# Side-chain changes in an antibody Fv modelled against a Georgenia anti-anti-sigma factor

The target is an anti-anti-sigma factor from Georgenia, possibly a single domain of the protein: MPPGSGSADNAAPWSGSTAVLTAGDRTRLVLAGEVDASMNEELATCTTEITRLGQPLDVDVRNVTFMDSSVLAVIARLTQRLSGPVRVIGPSESVRFLLELTHLVDVIEILDEDPDA

The starting Fv: VH: EVQLQQSGPELVKPGASVKMSCKASGYTFPVNLNHWNKQSHGKSLEWIGYILSLDVFKGYNHKFKGKATLTVDKSSSTAYMDVRTLTSEDSAVYYCGRQNILYGIYWGQGTTLTVSS VL: DVLMTQTPLSLPVSLGDQASISCRSSQTLLRGSGINFLEWYLQKPGQSPKLLIYKASNRQSGVPDRFSGSGSGTDFTLKISRVEAEDLGVYYCFQQRGVPSTFGGGTKLEIK

Modelled complex:
């Protein structure tokens, strides 16, 4: 029997994370990993907090490996609720394609690099 | 494989409304846009609009705004289209389509609408 | 609106011929992702349209390799290297770059 064969196998190959940060006069939603409907409660909490803060929003997707309609809906909803354009930082080719397919690119701003780096 | 089953043919009087359905079965991918298209007899296809979710992701061809209304029921994987204030110009075959990010649109079999006085 | 112009409107062929269908858009269909938002469909008589090519050049699963799509920006071509009887019907190009999405006028591929 190979050593260690059982313990790592129960780890989900996918995990997503969310964080809401403030940086000066902007809010930043940081997403990483595989972000999907399993995170709906987290995403709803983030959406509520970002809306309450009311500041201009950056959505950092540089470390997103997977994104589904749940995340796209959050971005779209925040675009409708906030007064300035939402900026999306570092989308992969596949994430950019999703934003283009859903026409979100027409109402957001895409940044290739972190403007606050 | 995704299969789309549309509701049966409709024969209606001018001035009425009709609600058509498009039920998907099989696997769905993380992002699925529901499209609707119209084809009048002997003519090219016209895109009516798309919907992903009720509150944020829908877009209409301006020619059909106020005429067609798109909705979805996520629990039953069914998309709907209401067409109101029917005239003979609305007589056509109506196709639904389901699109994922990897492929183009999979089409239903069509619903024939005949508006007759 | 993005206007889609297909030529020819009718394309009579003999079986085994090469066929070429042109689609020209009034605006570029290429976006920042590097993707052209252009699809090709075949509609056989009495049937719903069937996807042949997506993203301008990608063959859908199950589509024979005698079909190929090419082009970028505003000019796109669908080629059929050797036409078979099952290829007859009306071909449509379709763009999803803008809202509304729009179809070309169609090209009827038919026997001489």

The site is largely helical. One stretch presents Ser69, Ser70, Leu72, Ala73 and Ala76, and another presents Phe97, Leu98, Glu100, Leu101 and Thr102. Phe66, Asp68 and His103 lie in loops, and Arg77, Arg96 and Asp106 add charge. Heavy- and light-chain residues carry the prefixes H: and L: and are numbered sequentially along each chain; unprefixed residues belong to the target.

All structures and effects described here come from a prediction model, and binding was never measured. Each mutant is compared with the parent sequence, meaning the best design up to that point.

## 1. H:Pro30 and L:Phe37

With alanine in place of H:Pro30 and leucine in place of L:Phe37, predicted affinity is far lower. In the parent, the CDR-H1 proline rests on Phe66, while the CDR-L1 ring spans Phe97, Glu100 and Leu101. The mutant cannot be placed reliably on the target. Both changes remove nonpolar surface, and either could be responsible.

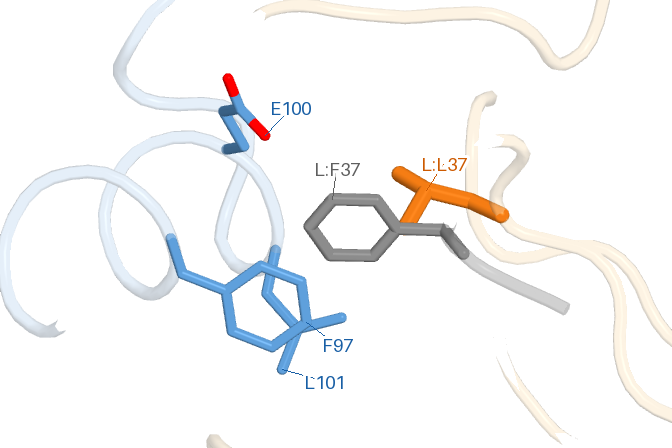
Leucine in place of L:Phe37 near Phe97, Glu100 and Leu101, with the old side chain gray, the new one orange and target residues blue. Each close-up shows one of several predicted models, with close polar atoms joined by dashes; the text follows the consensus of the predictions, so the two can differ.

## 2. H:Tyr50 and H:Phe57

Phenylalanine in place of H:Tyr50, together with isoleucine in place of H:Phe57, is strongly favored by the calculation. In CDR-H2, H:Phe50 gives up the tyrosine's hydrogen bond to the Thr102 backbone but lies against Thr102 and His103. H:Ile57 touches Leu72 and Ala76, where the larger ring also reached Ala73, Thr102 and Leu104. Meanwhile H:Pro30 gains a backbone hydrogen bond with Ser69. Trimming these side chains may let the heavy chain seat more closely. Both changes enter the parent sequence.

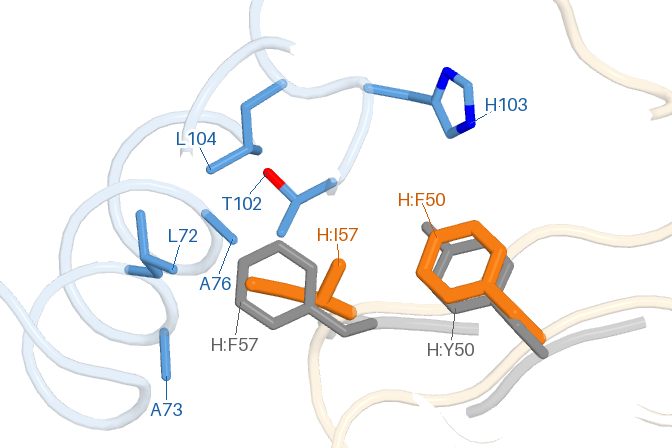
Phenylalanine in place of H:Tyr50 and isoleucine in place of H:Phe57, with Leu72, Ala76, Thr102 and His103.

## 3. H:Leu33

Glutamate in place of H:Leu33 is expected to reduce affinity sharply. The CDR-H1 leucine meets Leu101 in the parent, and without it no dependable complex emerges. Burying a carboxylate against a hydrocarbon side chain is costly, which probably explains the loss.

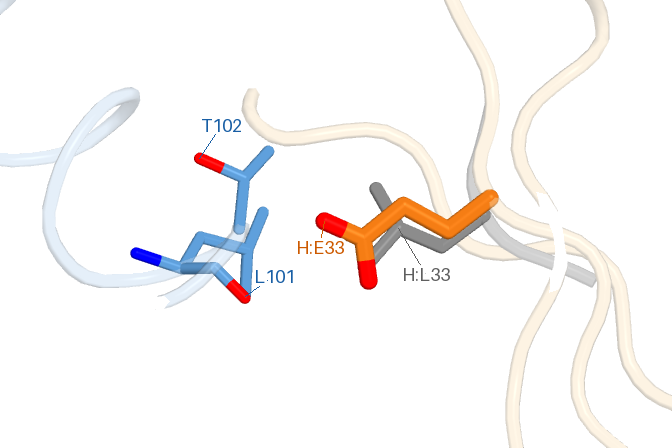
Glutamate in place of H:Leu33, overlaid on the parent pose beside Leu101 and Thr102.

## 4. L:Gly32 and L:Ser33

Computed binding drops steeply with valine in place of L:Gly32 and alanine in place of L:Ser33. Both original CDR-L1 residues hydrogen-bond to Glu100 through their backbones, and the serine adds a side-chain bond while touching Arg96 and Phe97. The valine makes no lasting contact, and the alanine only grazes Glu93 and Glu100. Losing the hydroxyl, the backbone freedom of glycine, or both appears to undo the loop's hold on the carboxylate.

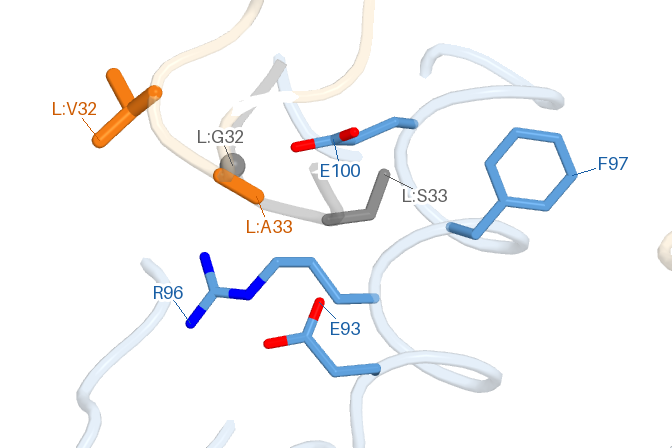
Valine in place of L:Gly32 and alanine in place of L:Ser33, with Glu93, Arg96, Phe97 and Glu100.

## 5. L:Val99

Predicted affinity is lower with threonine in place of L:Val99. The CDR-L3 valine leans on His103, which the threonine scarcely reaches, and a new contact between H:Gln99 and Leu101 does not compensate. Since the two side chains are similar in shape, the result suggests that a methyl group suits this spot better than a hydroxyl.

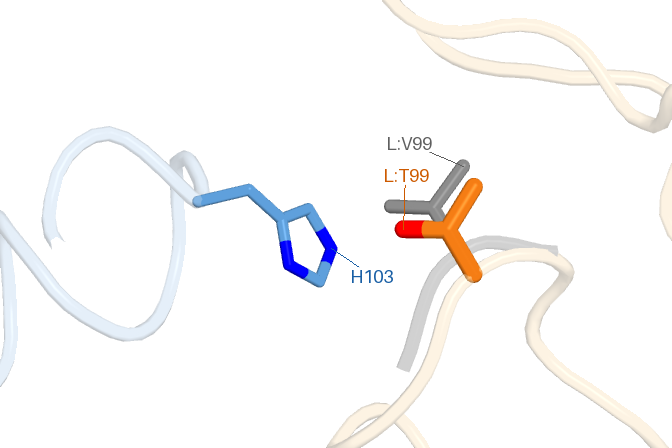
Threonine in place of L:Val99 beside His103.

## 6. H:Leu54 and L:Phe37

Glutamate in place of H:Leu54 and tryptophan in place of L:Phe37 are together expected to enhance affinity. The CDR-H2 glutamate extends the leucine's contact with Ala73 to Ser69 and Ser70, plausible neighbors for a polar group. The tryptophan still covers Phe97, Glu100 and Leu101 and adds a hydrogen bond to Glu100, as its indole NH allows. H:Ser53 also gains a bond to Ser69, although L:Ser33 leaves Phe97. The two contributions cannot be separated, and both changes are carried forward.

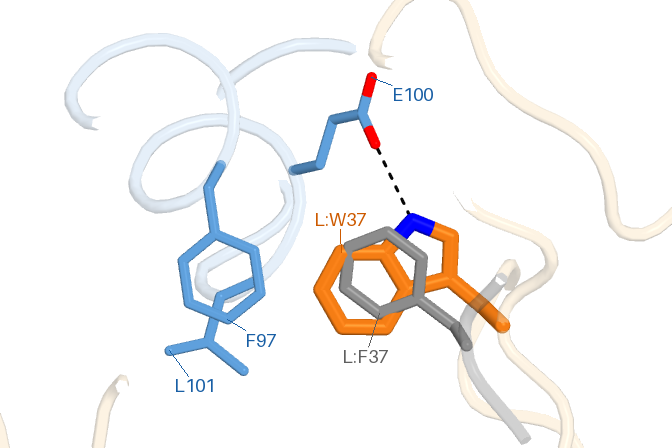
Tryptophan in place of L:Phe37, with Phe97, Glu100 and Leu101.

## 7. H:Leu33 and L:Ser33

The calculation heavily disfavors tyrosine in place of H:Leu33 combined with alanine in place of L:Ser33. The parent's contact with Leu101 and its serine bonds to Glu100 give way to an uncertain pose. Tyrosine may be too bulky here, but alanine also removes a hydrogen-bonding hydroxyl, so the cause is ambiguous.

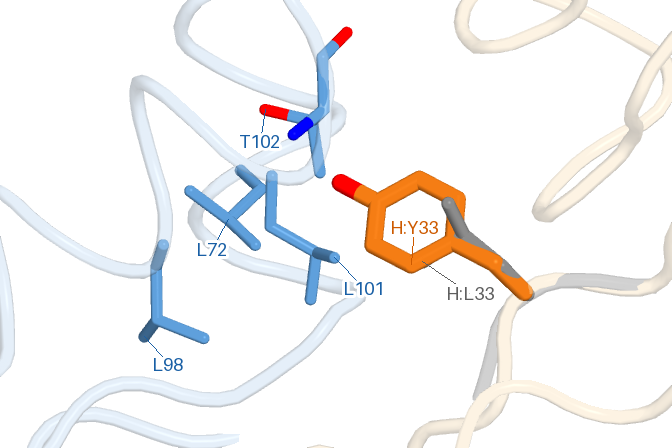
Tyrosine in place of H:Leu33, overlaid on the parent pose among Leu72, Leu98, Leu101 and Thr102.

## 8. H:Leu33 and H:Phe50

Alanine in place of H:Leu33, with isoleucine in place of H:Phe50, gives much lower predicted affinity. The original residues cover Leu101 and His103, respectively, and their smaller replacements may leave gaps; no convincing pose is found. Charged, larger and smaller residues at H:33 all accompany large losses, consistent with a need for leucine's size and nonpolar character, though only glutamate is tested alone.

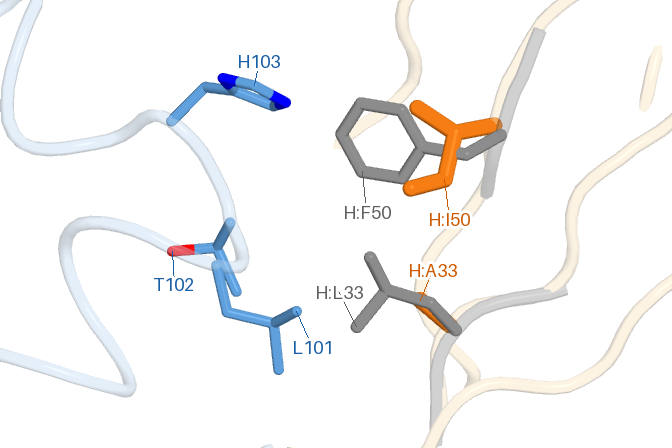
Alanine in place of H:Leu33 and isoleucine in place of H:Phe50, overlaid on the parent pose with Leu101, Thr102 and His103.

## 9. H:Glu54 and H:Ile57

When asparagine stands in place of H:Glu54 and phenylalanine in place of H:Ile57, computed binding goes down substantially. Asparagine bonds to the Ser69 backbone but lacks the glutamate's packing along Ser69, Ser70 and Ala73. The restored ring keeps Ala76 and Thr102, trading Leu72 and Ala73 for Leu104. H:Pro30 and H:Ser53 each lose a hydrogen bond with Ser69. This partly mirrors mutant 2 and hints that a ring at H:57 displaces the heavy chain, although the asparagine may contribute.

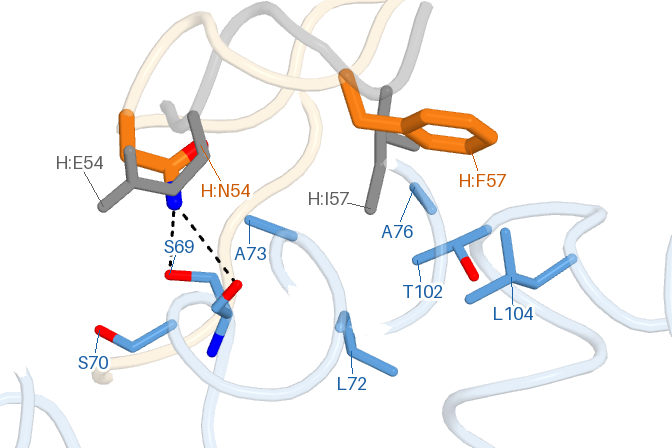
Asparagine in place of H:Glu54 and phenylalanine in place of H:Ile57, with Ser69, Ser70, Leu72, Ala73, Ala76, Thr102 and Leu104.

## 10. L:Ile35 and L:Arg97

Lysine in place of L:Ile35 and threonine in place of L:Arg97 lower the predicted affinity. The CDR-L1 lysine keeps the isoleucine's contact with Phe97, while in CDR-L3 a glancing contact with His103 and Asp106 shrinks to His103 alone. Elsewhere, L:Trp37 leaves Phe97 and H:Pro30 loses a bond to Ser69, while other contacts form, including one from L:Arg31 to His103. A charge beside Phe97 may be unwelcome, but these mixed shifts give no clear explanation.

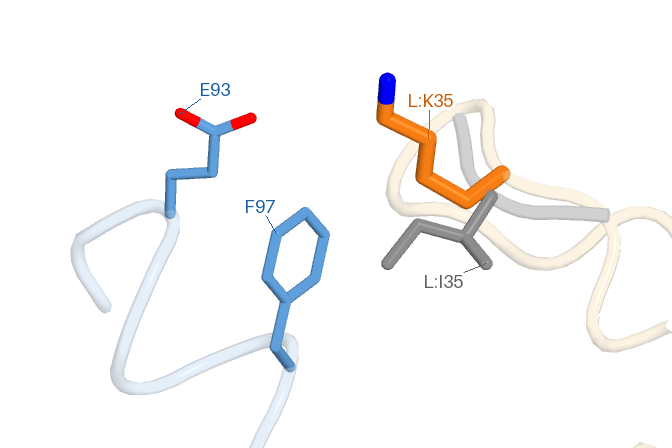
Lysine in place of L:Ile35, with Glu93 and Phe97.

## 11. L:Arg31

Tyrosine in place of L:Arg31 is disfavored by the calculation. Both residues lie against Glu100, and tyrosine additionally reaches Val105. However, the salt bridge to Asp106 becomes a hydrogen bond from a neutral group, and L:Gly32 loses its bond to Glu100. This acidic patch seems to reward positive charge more than extra packing.

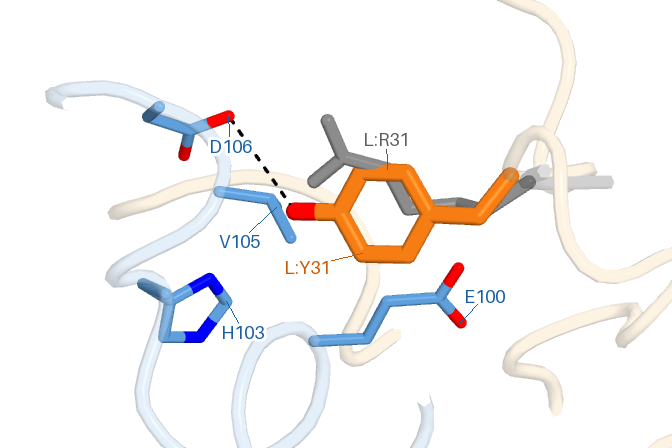
Tyrosine in place of L:Arg31, with Glu100, His103, Val105 and Asp106.

## 12. H:Ser53

Computed binding goes up with proline in place of H:Ser53. The serine's hydrogen bond to Ser69 disappears, as does the contact of H:Leu52 with that residue, and proline makes no persistent contact itself. Instead, H:Glu54 now bonds to Ser69. Proline may act indirectly, stiffening CDR-H2 in a shape that positions the glutamate. The change joins the parent sequence.

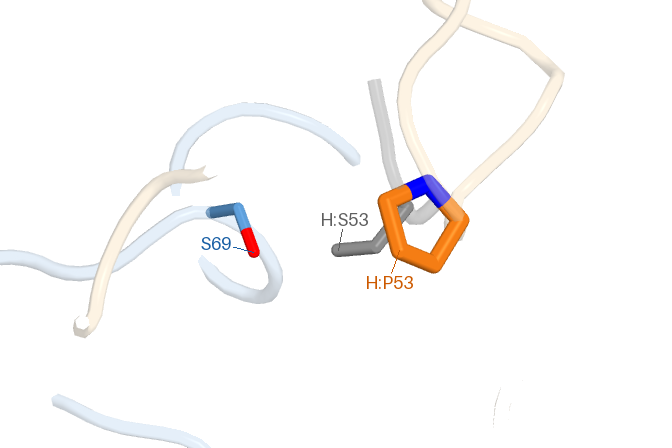
Proline in place of H:Ser53 near Ser69.

## 13. H:Asn32 and L:Gln96

A large fall in affinity is predicted for tyrosine in place of H:Asn32 with serine in place of L:Gln96. The CDR-H1 asparagine has no stable target contact and the CDR-L3 glutamine only brushes His103, yet the mutant has no reliable pose. Direct contacts do not explain this; either residue might support loop structure.

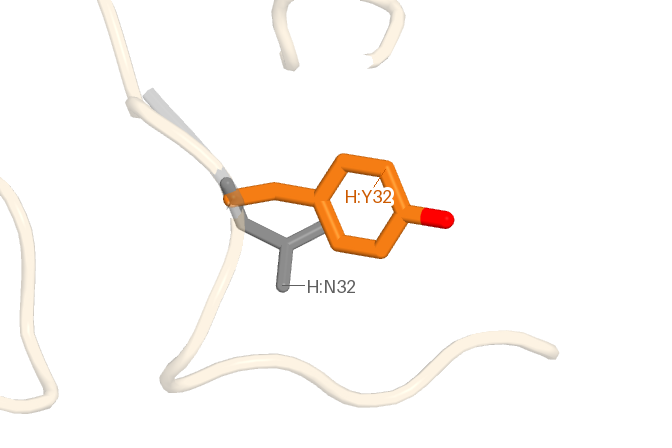
Tyrosine in place of H:Asn32, overlaid on the parent pose, with no target residue near enough to draw.

## 14. H:Asn100 and L:Ser101

Aspartate in place of H:Asn100 and phenylalanine in place of L:Ser101 are expected to reduce affinity. Neither original residue holds the target, nor does the aspartate in CDR-H3. The new CDR-L3 ring reaches His103, but L:Val99 loses that contact and H:Ile57 leaves Thr102. The ring may simply displace existing packing, though an effect of the added charge cannot be excluded.

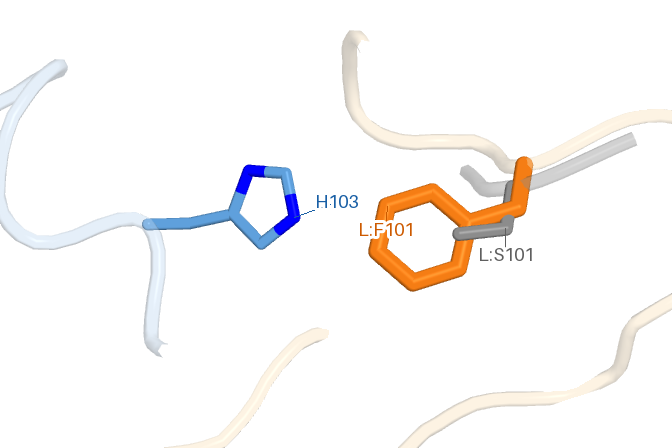
Phenylalanine in place of L:Ser101 beside His103.

## The resulting design and the preferences of the site

Mutant 12 is the best design overall, with a confidently modelled interface and far higher predicted affinity than the starting Fv. It carries H:Phe50, H:Pro53, H:Glu54, H:Ile57 and L:Trp37.

Its sequence: VH: EVQLQQSGPELVKPGASVKMSCKASGYTFPVNLNHWNKQSHGKSLEWIGFILPEDVIKGYNHKFKGKATLTVDKSSSTAYMDVRTLTSEDSAVYYCGRQNILYGIYWGQGTTLTVSS VL: DVLMTQTPLSLPVSLGDQASISCRSSQTLLRGSGINWLEWYLQKPGQSPKLLIYKASNRQSGVPDRFSGSGSGTDFTLKISRVEAEDLGVYYCFQQRGVPSTFGGGTKLEIK

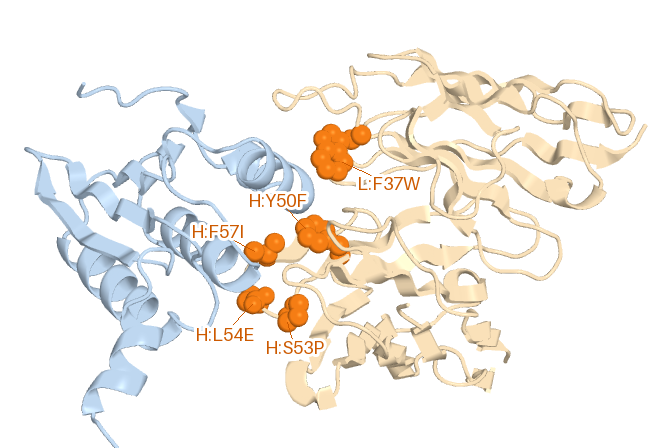
The final complex, with the target pale blue, the binder pale orange and side chains that differ from the start as orange spheres.

The predictions favor closely fitted nonpolar side chains across the hydrophobic surface: leucine at H:33 against Leu101, isoleucine at H:57 over Leu72, Ala73 and Ala76, and phenylalanine at H:50 with valine at L:99 against His103. Tryptophan at L:37 combines coverage of Phe97 and Leu101 with a bond to Glu100, and isoleucine at L:35 also meets Phe97.

On either side, the predictions favor specific polar partners. L:Gly32 and L:Ser33 bond to Glu100, and L:Arg31 pairs with Asp106. Ser69 is held by the H:Pro30 backbone and by H:Glu54, which also bonds to Ser70 and is apparently helped by proline at H:53.

The calculations argue against a charge at H:33, a hydroxyl at L:99 and loss of the L:31 salt bridge. Less certainly, because the changes come in pairs, they discourage a ring at H:57, a smaller residue at L:37, disruption of the glycine and serine in CDR-L1, and added bulk at H:32 or L:101.